The target was ribonuclease P protein component 2 from an archaeon of the class Archaeoglobi, and the binder was a nanobody.

Target sequence: MKDERFRYLAIRIHSQEEIGEEEFARELWSSAYSLFGDLGVSRINLKLIRYSYPFAVVRCSHTSVEMLRSSLACMKEVNGKELCVQVLGISGTIKTAIEKFIQKRLSELGKAENHMSS

Starting nanobody, numbered like the target sequentially from its first residue: EVQLVESGGGLVQPGGSLRLSCAASGRRYKVVASAWFRQAPGQEREFVAGILLPDGIPLYADSVRGRFTNSRDNSKNTLYLQMNSLRAEDTAVYYCAAWYANKYGGRPYGFGKFYWGQGTLVTVSS

Modelled complex:
């Protein structure tokens, strides 16, 4: 096995409807193929690591981060449901993607609630 | 309206343990994440632990990792926080929070809202 290095993109999906894991994955691969063809998609080495709507962690080869970002940015609709994908951060490990970006986002959302009763 | 009710707080010696519970009731929105926050006097409210749903991915602040364990009973819609090896700096009011997606109207779609309990006091003192 070559020295393959991966990157993990922590993302948040914005939609008025819940997007299922299987339909999201299918559309992500479709977007990647549409942009980059069979050869390009092979180079991305794309994998959906975690899916917990509205959050997900998506893997790519370390040299293909821009291709994955483009594939995500081009996703506008899945099965008639509009969506917008926001990349929260990029890391070399799944743990950091979850803890640094998804956890941080949840913490920020909780802190922004200034209406706590005493 | 969603209500969260914490229980299990109290006075404990350093090194001791406590288990907090948070029961949710009221209007049924789909829960996206459940979390515990805490606030000590004169301090900013801080994240302690959480669970991303439905997959149950656990989250922990660095200050509690390895000492606290969160979990959720999906059938009872109840969040738990097991706190071990308690320290004086863990003294705070602990708040249960749930982030609900707005599935059925009434609130802005796509962002949900945090709902908060009233808090339960944990005091760690000799």
């Amino acid at each position: 096995m070559k020295d393959e290095r991966f990157r993990y993109l922590a993302i948040r999906i914005h939609s008025q409807e819940e997007i299922g894991e299987e339909e999201f994955a299918r559309e992500l691969w479709s977007s990647a193929y549409s942009l980059f063809g069979d050869l390009g998609v092979s180079r991305i080495n794309l994998k959906l690591i975690r899916y917990s709507y509205p959050f997900a962690v998506v893997r790519c080869s370390h040299t293909s981060v821009e291709m994955l970002r483009s594939s995500l940015a081009c996703m506008k609709e899945v099965n008639g449901k509009e969506l917008c994908v926001q990349v929260l951060g990029i890391s070399g490990t799944i743990k950091t993607a979850i803890e640094k970006f998804i956890q941080k986002r949840l913490s920020e959302l909780g802190k922004a609630e200034n209406h706590m009763s005493s | 309206e969603v209500q969260l009710v914490e229980s299990g707080g109290g006075l404990v010696q350093p090194g001791g343990s406590l288990r907090l519970s948070c029961a949710a009731s009221g209007r049924r929105y789909k829960v996206v994440a459940s979390a515990w926050f805490r606030q000590a006097p004169g301090q900013e409210r801080e994240f302690v632990a959480g669970i991303l749903l439905p997959d149950g991915i656990p989250l922990y602040a660095d200050s509690v990792r390895g000492r606290f364990t969160n979990s959720r009973d999906n059938s009872k819609n109840t969040l738990y926080l097991q706190m071990n090896s308690l320290r004086a700096e863990d003294t705070a009011v602990y708040y249960c929070a749930a982030w609900y997606a707005n599935k059925y109207g009434g609130r802005p779609y796509g962002f949900g809202k945090f709902y908060w309990g009233q808090g339960t006091l944990v005091t760690v003192s000799s």

Every structure described here was computed, and every change in binding reflects how a structure prediction model scored the interface of that variant; nothing was measured.

## Variant 1: arginine in place of Leu52

The first mutation put arginine in place of Leu52, in the second binding loop (CDR2). In the template, which was here the starting nanobody, Leu52 sat among three nonpolar residues of the target, Phe55, Ile102 and Leu106. With this mutation made, binding to the target was predicted to be compromised, and the template stood. The model could not place the arginine side chain with confidence, so no new contact can be described. The likely reason is charge: a long, positively charged side chain is poorly suited to a greasy pocket that leucine had filled.

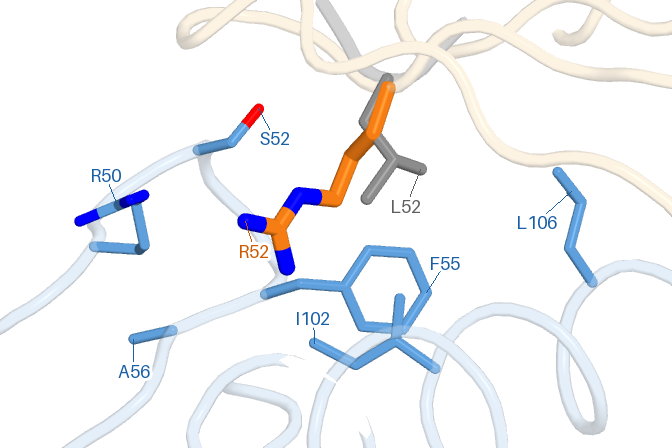
Close-up of arginine in place of Leu52, laid onto the earlier design's pose, with the old side chain in gray, the new one in orange and the target's Arg50, Ser52, Phe55, Ala56, Ile102 and Leu106 in blue. Throughout, dashed lines are the polar contacts of just the one model drawn; only those that persist from model to model count as bonds in the text.

## Variant 2: leucine in place of Pro108

This variant carried leucine in place of Pro108, in the long third loop (CDR3). Pro108 had made no lasting contact with the target. Scored against the target, the variant showed a predicted gain in affinity, and it became the new template. Leu108 now paired backbone to backbone with the target's Gln16, and its side chain lay against Glu17, Glu18 and Tyr53. Nearby, the binder's Phe111 settled against the target's Tyr53 and Pro54, and the binder's Trp116 hydrogen-bonded to Glu113. Leucine's larger nonpolar side chain probably helped by giving the loop more surface to bury.

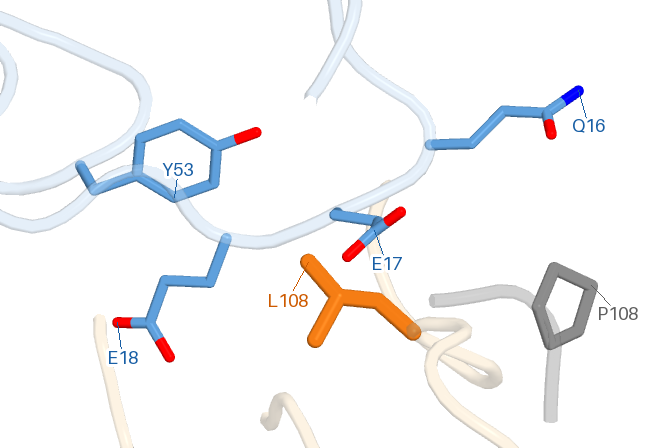
Close-up of leucine in place of Pro108, with the old binder laid onto the new pose and the target's Gln16, Glu17, Glu18 and Tyr53 drawn.

## Variant 3: lysine in place of Gly112, arginine in place of Phe114

Two CDR3 mutations came together: lysine in place of Gly112 and arginine in place of Phe114. Gly112 had only grazed the target's Glu113. Phe114 had rested on Leu109, Gly110 and Glu113 of the target, and its backbone hydrogen-bonded to Glu113. The double variant looked, by prediction, like a worse binder than the template, which was kept. Lys112 still only grazed Glu113, and Arg114 held no lasting contact. The whole pose shifted: the binder's Trp99 left the target's Pro54 and Phe55, and Leu108 left Glu18, while Arg45 gained a hydrogen bond to Asn114. Losing an aromatic side chain from a partly nonpolar surface may explain the result, though the two mutations cannot be separated.

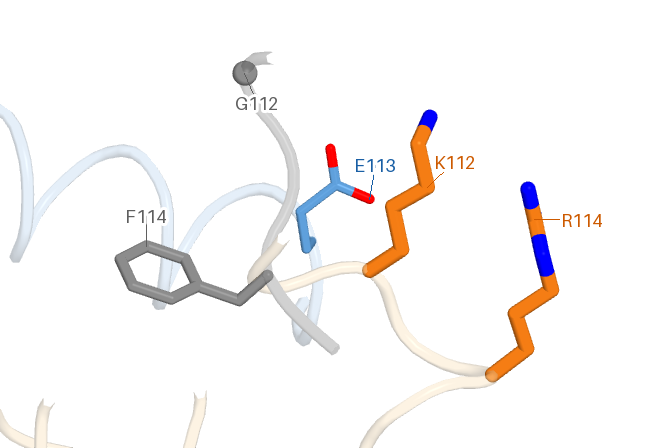
Close-up of arginine in place of Phe114 and lysine in place of Gly112, with the old binder laid onto the new pose and the target's Glu113 drawn.

## Variant 4: valine in place of Leu53, isoleucine in place of Asp55, lysine in place of Arg107

Three mutations were made at the edges of the interface. Valine in place of Leu53 and isoleucine in place of Asp55 fell in CDR2; lysine in place of Arg107 fell in CDR3. All three old residues touched the target only lightly: Leu53 at Ser52, Asp55 at Arg50, Tyr51 and Ser52, and Arg107 at Gln16. Of the two, the template and the triple variant, the predicted better binder was the template. Yet Val53 formed a backbone hydrogen bond to Ser52, and Ile55 lay against the same residue. Lys107 just reached Glu17, and the binder's Phe111 exchanged the target's Tyr53 for Arg12. These contacts do not explain the loss, and no single mutation can be blamed.

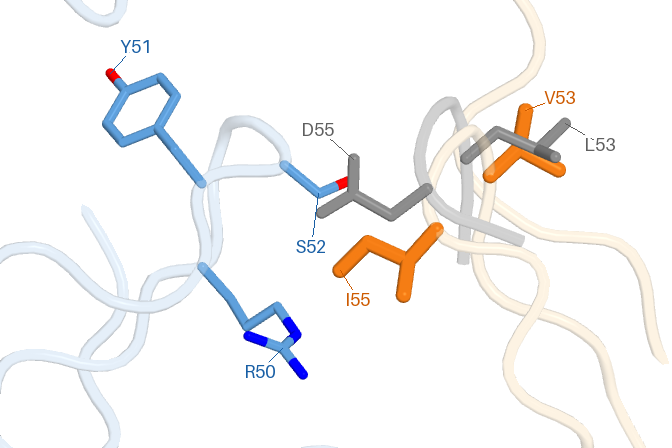
Close-up of isoleucine in place of Asp55 and valine in place of Leu53, with the target's Arg50, Tyr51 and Ser52 drawn.

## Variant 5: glycine in place of Pro54, tyrosine in place of Ile57

Both mutations fell in CDR2: glycine in place of Pro54, which had lightly touched the target's Ser52, and tyrosine in place of Ile57, which had lain against Ile98. With the pair in place, binding to the target was predicted to be improved, and both were carried forward in a new template. Gly54 made a backbone hydrogen bond to Ser52, while Tyr57 covered both Arg50 and Ile98. The binder's Asp55, unchanged, now formed a salt bridge with Arg50. There were losses too: Lys30 and Leu108 both left Glu18, and Leu52 left Ile102. Tyrosine's larger aromatic side chain plausibly accounts for the wider coverage at position 57, but the gain belongs to the pair.

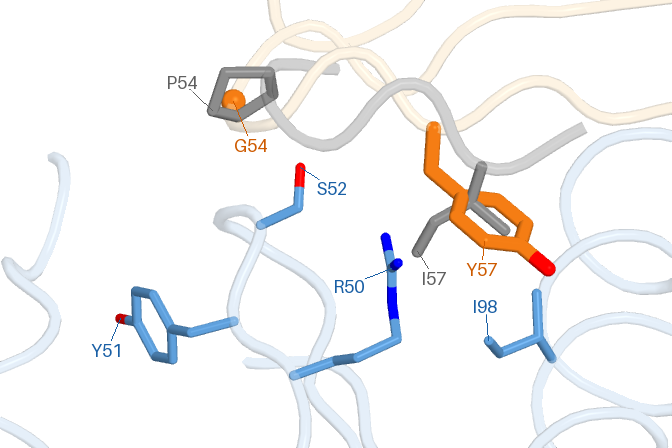
Close-up of tyrosine in place of Ile57 and glycine in place of Pro54, with the target's Arg50, Tyr51, Ser52 and Ile98 drawn.

## Variant 6: serine in place of Asp55, phenylalanine in place of Tyr109

Serine in place of Asp55 altered CDR2, and phenylalanine in place of Tyr109 altered CDR3. Asp55 had held the salt bridge with the target's Arg50, along with a backbone hydrogen bond and side-chain contact at Ser52. Tyr109 had touched nothing for long. Scored against the target, the double variant showed a probable loss in predicted affinity, a less certain verdict than most, and the template stayed. Ser55 kept only the backbone hydrogen bond to Ser52, and Phe109 was as idle as the tyrosine before it. Serine, small and uncharged, probably could not make up for what aspartate had done at Arg50.

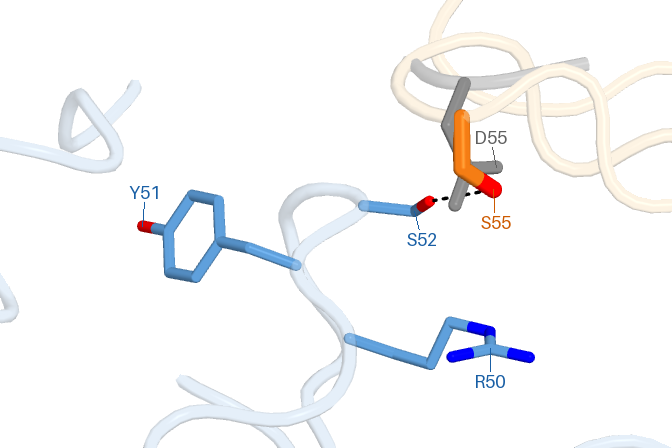
Close-up of serine in place of Asp55, with the target's Arg50, Tyr51 and Ser52 drawn.

## Variant 7: glutamate in place of Lys103

A single mutation put glutamate in place of Lys103 in CDR3, reversing the charge at a position where the lysine had made no lasting contact with the target. The variant looked, by prediction, like a better binder than the template, and it replaced it. Glu103 made no lasting contact either, and no other contact was seen to change. The modelled contacts therefore leave this gain unexplained.

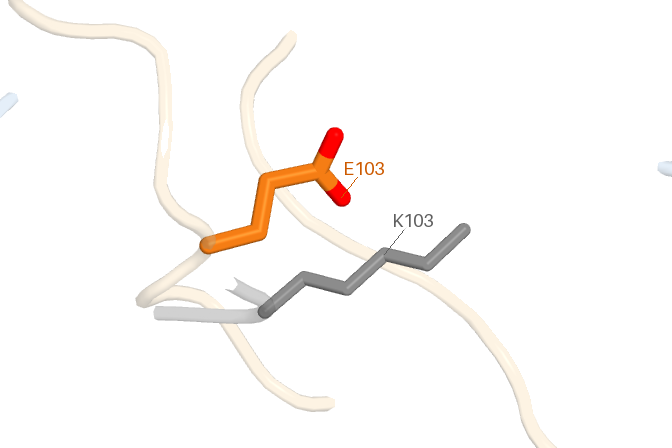
Close-up of glutamate in place of Lys103, where no target residue is close enough to be drawn.

## Variant 8: asparagine in place of Val32, lysine in place of Arg107

Asparagine in place of Val32 changed the first loop (CDR1), and lysine in place of Arg107 returned to CDR3. Val32 had lain against the target's Tyr53 and Pro54; Arg107 had no settled partner. Of the two, the template and this variant, the predicted better binder was the template. Asn32 found no lasting contact, and Lys107 only skimmed Gln16. The pose moved, and nonpolar contacts went with it: the binder's Ala33 left the target's Leu106, and Leu52 left Phe55. Asp55 also lost its backbone hydrogen bond to Ser52, while Lys113 came to rest on Glu113. The lost nonpolar contacts may have contributed, but which mutation moved the pose is unknown.

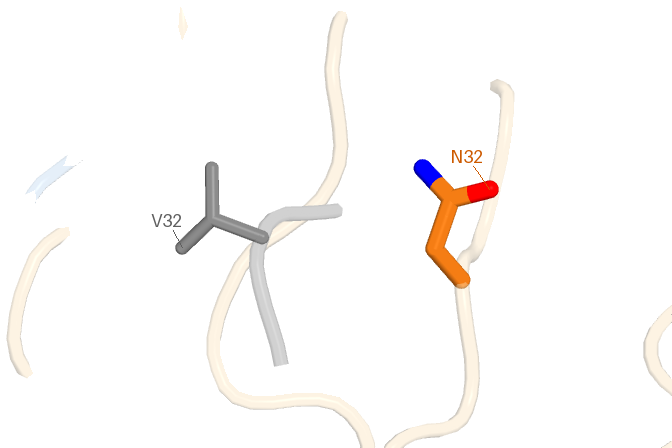
Close-up of asparagine in place of Val32, with the old binder laid onto the new pose and no target residue close enough to be drawn.

## Variant 9: asparagine in place of Val32, valine in place of Ala33, isoleucine in place of Asp55

This variant combined asparagine in place of Val32 and valine in place of Ala33, both in CDR1, with isoleucine in place of Asp55 in CDR2. In the template, Val32 met the target's Tyr53 and Pro54, Ala33 met Leu106, and Asp55 held Arg50 and Ser52. With all three made, binding to the target was predicted to be improved, and all three entered the template. The side chain of Asn32 hydrogen-bonded to the backbone of Tyr53, Val33 stayed on Leu106, and Ile55 lay over Arg50 and Ser52 without the salt bridge. Arg45 gained a hydrogen bond to Asn114, although Leu52 left Phe55, Tyr57 left Arg50 and Asn102 left Gln16. Isoleucine's nonpolar bulk may have compensated for the lost charge pair, but the gain cannot be divided among the three.

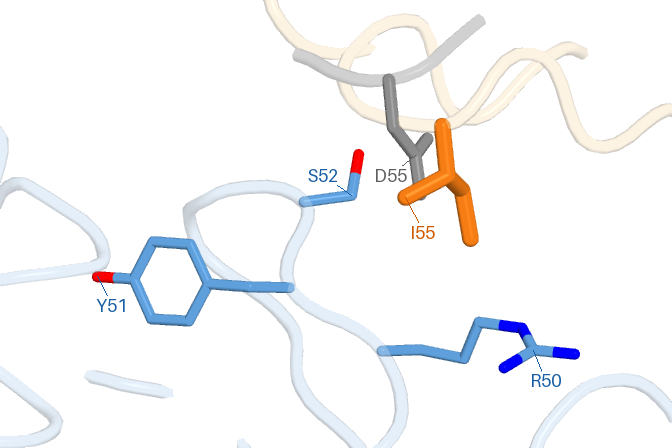
Close-up of isoleucine in place of Asp55, with the target's Arg50, Tyr51 and Ser52 drawn.

## Variant 10: valine in place of Phe114

Valine in place of Phe114 tested this CDR3 position alone. Phe114 lay against the target's Leu109, Gly110 and Glu113, with a backbone hydrogen bond to Glu113. Scored against the target, the variant showed a large predicted loss in affinity, and the template was retained. Val114 kept contact with Glu113 only. The binder's Trp99 left Arg12 and Pro54, and Trp116 lost its hydrogen bond to Glu113. New contacts did appear, including a salt bridge from the binder's Arg107 to Glu17 and backbone pairing of its Gly110 with Gln16, but they did not rescue the score. Valine is probably too small to cover the surface that phenylalanine had covered.

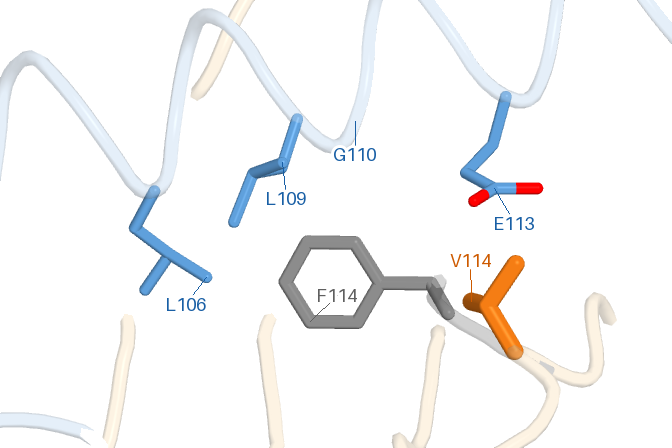
Close-up of valine in place of Phe114, with the target's Leu106, Leu109, Gly110 and Glu113 drawn.

## Variant 11: asparagine in place of Leu52, phenylalanine in place of Leu59

Two CDR2 leucines changed together: asparagine in place of Leu52, which lay against the target's Ile102, and phenylalanine in place of Leu59, which lay against Gln103. The double variant looked, by prediction, like a far worse binder than the template, which remained. Neither new side chain could be placed reliably. A polar asparagine probably suits the nonpolar surroundings of position 52 badly, but the share owed to Phe59 is unknown.

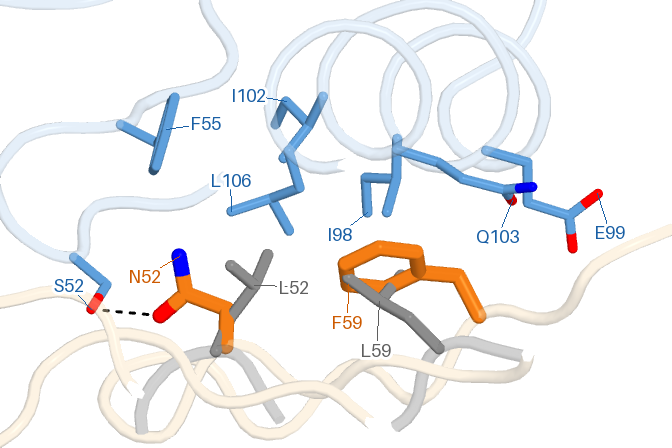
Close-up of phenylalanine in place of Leu59 and asparagine in place of Leu52, with the target's Ser52, Phe55, Ile98, Glu99, Ile102, Gln103 and Leu106 drawn.

## Variant 12: tryptophan in place of Tyr57, arginine in place of Gly106

Tryptophan in place of Tyr57 enlarged a CDR2 side chain that lay against the target's Ile98. Arginine in place of Gly106 added charge in CDR3, where the glycine had just met Gln16. Of the two, the template and the double variant, the predicted better binder was the template. This was despite Trp57 reaching Ile94, Lys95 and Ile98 and hydrogen-bonding to Glu99. Arg106 found no lasting partner, and the binder's Arg45 lost its contacts with Asn114, while Phe111 gained Gln16 and Glu17. The contacts do not account clearly for the loss, and the two mutations were not tested apart.

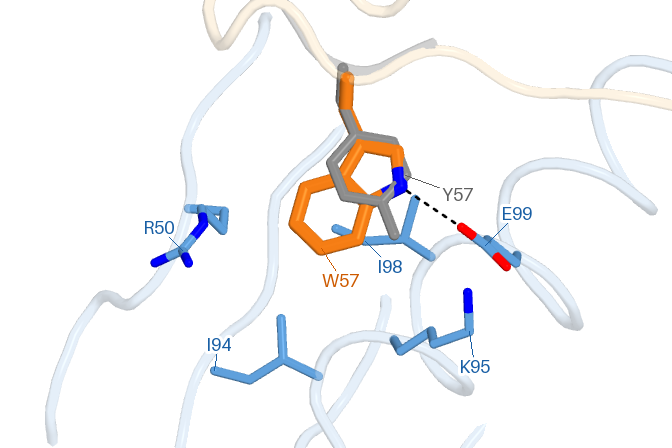
Close-up of tryptophan in place of Tyr57, with the target's Arg50, Ile94, Lys95, Ile98 and Glu99 drawn.

## Variant 13: isoleucine in place of Tyr57, asparagine in place of Leu59, isoleucine in place of Ala101

The mutations were isoleucine in place of Tyr57 and asparagine in place of Leu59, both in CDR2, and isoleucine in place of Ala101 in CDR3. Tyr57 had lain against the target's Ile98 and Leu59 against Gln103, while Ala101 had no lasting contact. With all three made, binding to the target was predicted to be severely compromised, and the template was kept. None of the three new side chains had a reliable position, so the model offers no contacts to reason from and no way to apportion the loss.

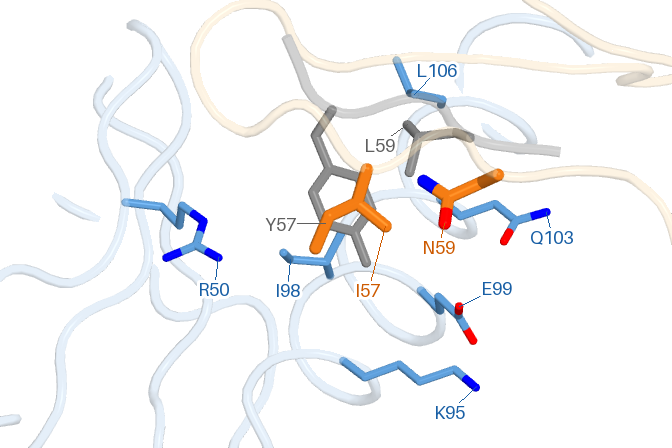
Close-up of asparagine in place of Leu59 and isoleucine in place of Tyr57, with the target's Arg50, Lys95, Ile98, Glu99, Gln103 and Leu106 drawn.

## Variant 14: leucine in place of Trp99, serine in place of Ala101

Both mutations were in CDR3: leucine in place of Trp99, which had lain against the target's Arg12, Pro54 and Leu109, and serine in place of Ala101, which had touched nothing for long. Scored against the target, the double variant showed a predicted gain in affinity, and it became the template. Leu99 made only slight contact with Pro54, Phe55 and Leu106. Ser101, however, hydrogen-bonded to Glu18, and the binder's Lys30 and Leu108 both returned to that same glutamate. Asn32 lost its hydrogen bond to the backbone of Tyr53. Serine's polarity probably suited the charged Glu18, though the credit is shared with Leu99.

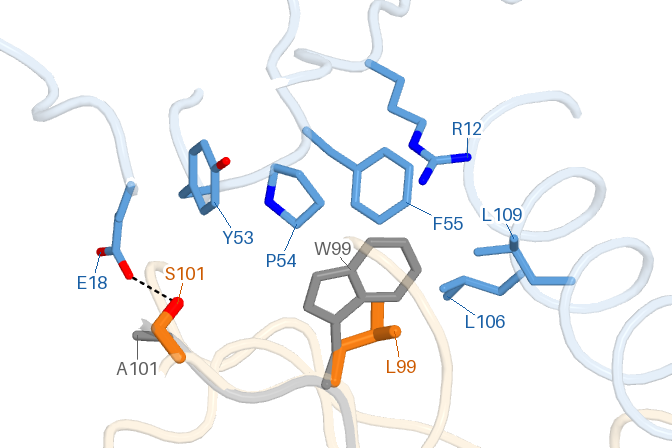
Close-up of leucine in place of Trp99 and serine in place of Ala101, with the target's Arg12, Glu18, Tyr53, Pro54, Phe55, Leu106 and Leu109 drawn.

## Variant 15: phenylalanine in place of Leu99

Phenylalanine in place of Leu99 restored an aromatic side chain at this CDR3 position, where leucine had only brushed the target's Pro54, Phe55 and Leu106. The variant looked, by prediction, like a worse binder than the template, which stood. Phe99 made firmer contact, with Pro54 and Leu109, but the binder's Leu108 came away from Glu18. The larger side chain may have cost the loop more than it gained.

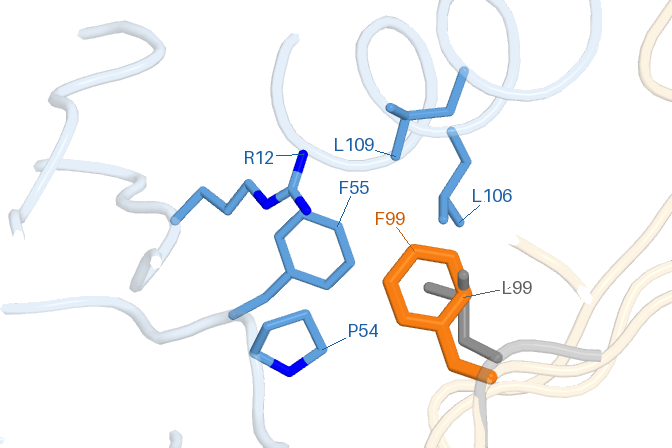
Close-up of phenylalanine in place of Leu99, with the target's Arg12, Pro54, Phe55, Leu106 and Leu109 drawn.

## Variant 16: proline in place of Gly54, aspartate in place of Gly112

Proline in place of Gly54 altered CDR2, and aspartate in place of Gly112 altered CDR3. Each glycine had made a backbone hydrogen bond to the target, Gly54 to Ser52 and Gly112 to Arg12. Of the two, the template and this variant, the predicted better binder was the template. Asp112 did form a salt bridge with Arg12, as opposite charges allow, and the binder's Asn32 and Leu53 gained hydrogen bonds at Ser52 and Tyr53. But Pro54 merely touched Tyr51, and contacts were lost elsewhere: Phe37 with Ser107, Tyr57 with Glu99, and Leu108 with Glu18. Those losses may have outweighed the new salt bridge, and neither mutation can be singled out.

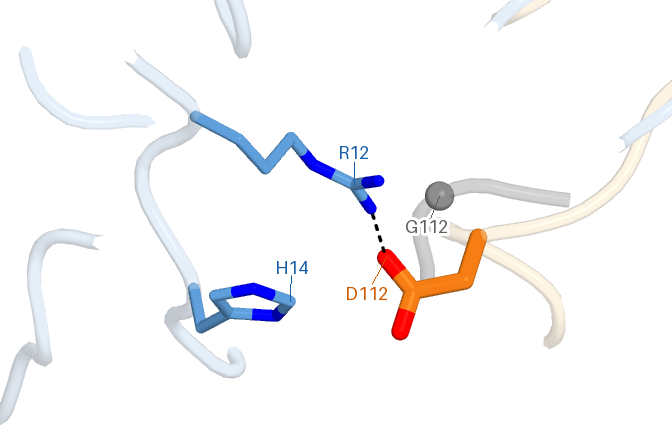
Close-up of aspartate in place of Gly112, with the target's Arg12 and His14 drawn.

## Variant 17: methionine in place of Ile55

Methionine in place of Ile55 changed one nonpolar CDR2 side chain for a longer one; Ile55 had lain over the target's Arg50 and Ser52. With this mutation made, binding to the target was predicted to be compromised, and the template was unchanged. Met55 actually touched more of the target, adding Phe55, Ala56, Ile98 and Ile102, along with a backbone hydrogen bond to Arg50. Meanwhile the binder's Leu52 left Ile102, Lys30 left Glu18 and Asn32 left Tyr53. The longer side chain may have disturbed its neighbours, but the contacts alone do not settle the matter.

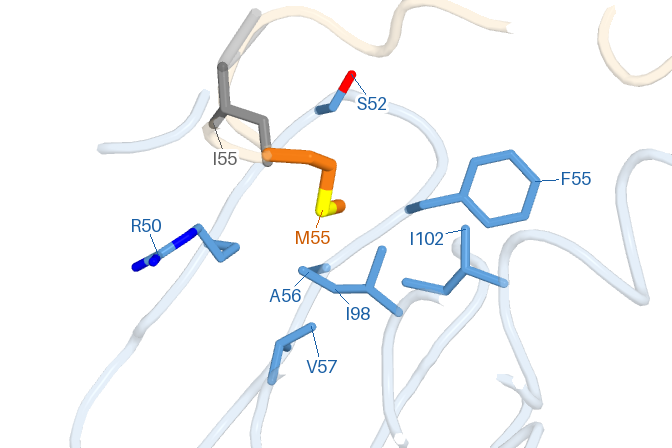
Close-up of methionine in place of Ile55, with the target's Arg50, Ser52, Phe55, Ala56, Val57, Ile98 and Ile102 drawn.

## The best design and what this target wants

The best design overall was the variant with Leu99 and Ser101, which also carried Asn32, Val33, Gly54, Ile55, Tyr57, Glu103 and Leu108. It was predicted to bind far better than the starting nanobody.

Final nanobody: EVQLVESGGGLVQPGGSLRLSCAASGRRYKVNVSAWFRQAPGQEREFVAGILLGIGYPLYADSVRGRFTNSRDNSKNTLYLQMNSLRAEDTAVYYCAALYSNEYGGRLYGFGKFYWGQGTLVTVSS

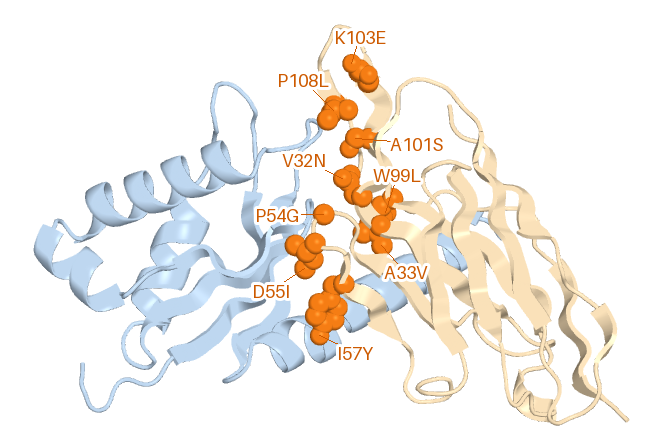
The whole final complex, with the target in pale blue, the binder in pale orange and the side chains that differ from the start shown as orange spheres.

The predictions favor a binder that keeps nonpolar side chains against the target's helical surface around Ile102, Gln103, Leu106 and Leu109. Phe114 was the clearest case: valine alone cost a great deal, and arginine lost in company. Leucine was favored at position 52, where arginine failed alone and asparagine failed alongside another mutation. Leu59 also seems worth keeping, though it was never changed alone.

Around the target's Arg50, Ser52 and Ile98, the predictions favor Ile55, which beat methionine directly, and Tyr57, with Gly54 beside it. Isoleucine at 55 lost in one combination and won in another, so its value may depend on its surroundings. Tryptophan and isoleucine at 57 lost only in company.

Along the target's strip from Gln16 to Glu18, the predictions favor Leu108 over proline, and a small polar serine at 101 that can meet Glu18. Leucine was preferred to phenylalanine at 99. Glu103 was favored over lysine without any visible contact to explain it. Asn32 remains uncertain, having appeared in one loss and one gain.

What to avoid, on these predictions, is charge or polarity in the greasy pocket around Leu52, and trimming Phe114. Extra contacts are also a poor guide by themselves: Met55, Phe99 and the variant with Trp57 all touched more of the target at the mutated position, and all were predicted to bind less well.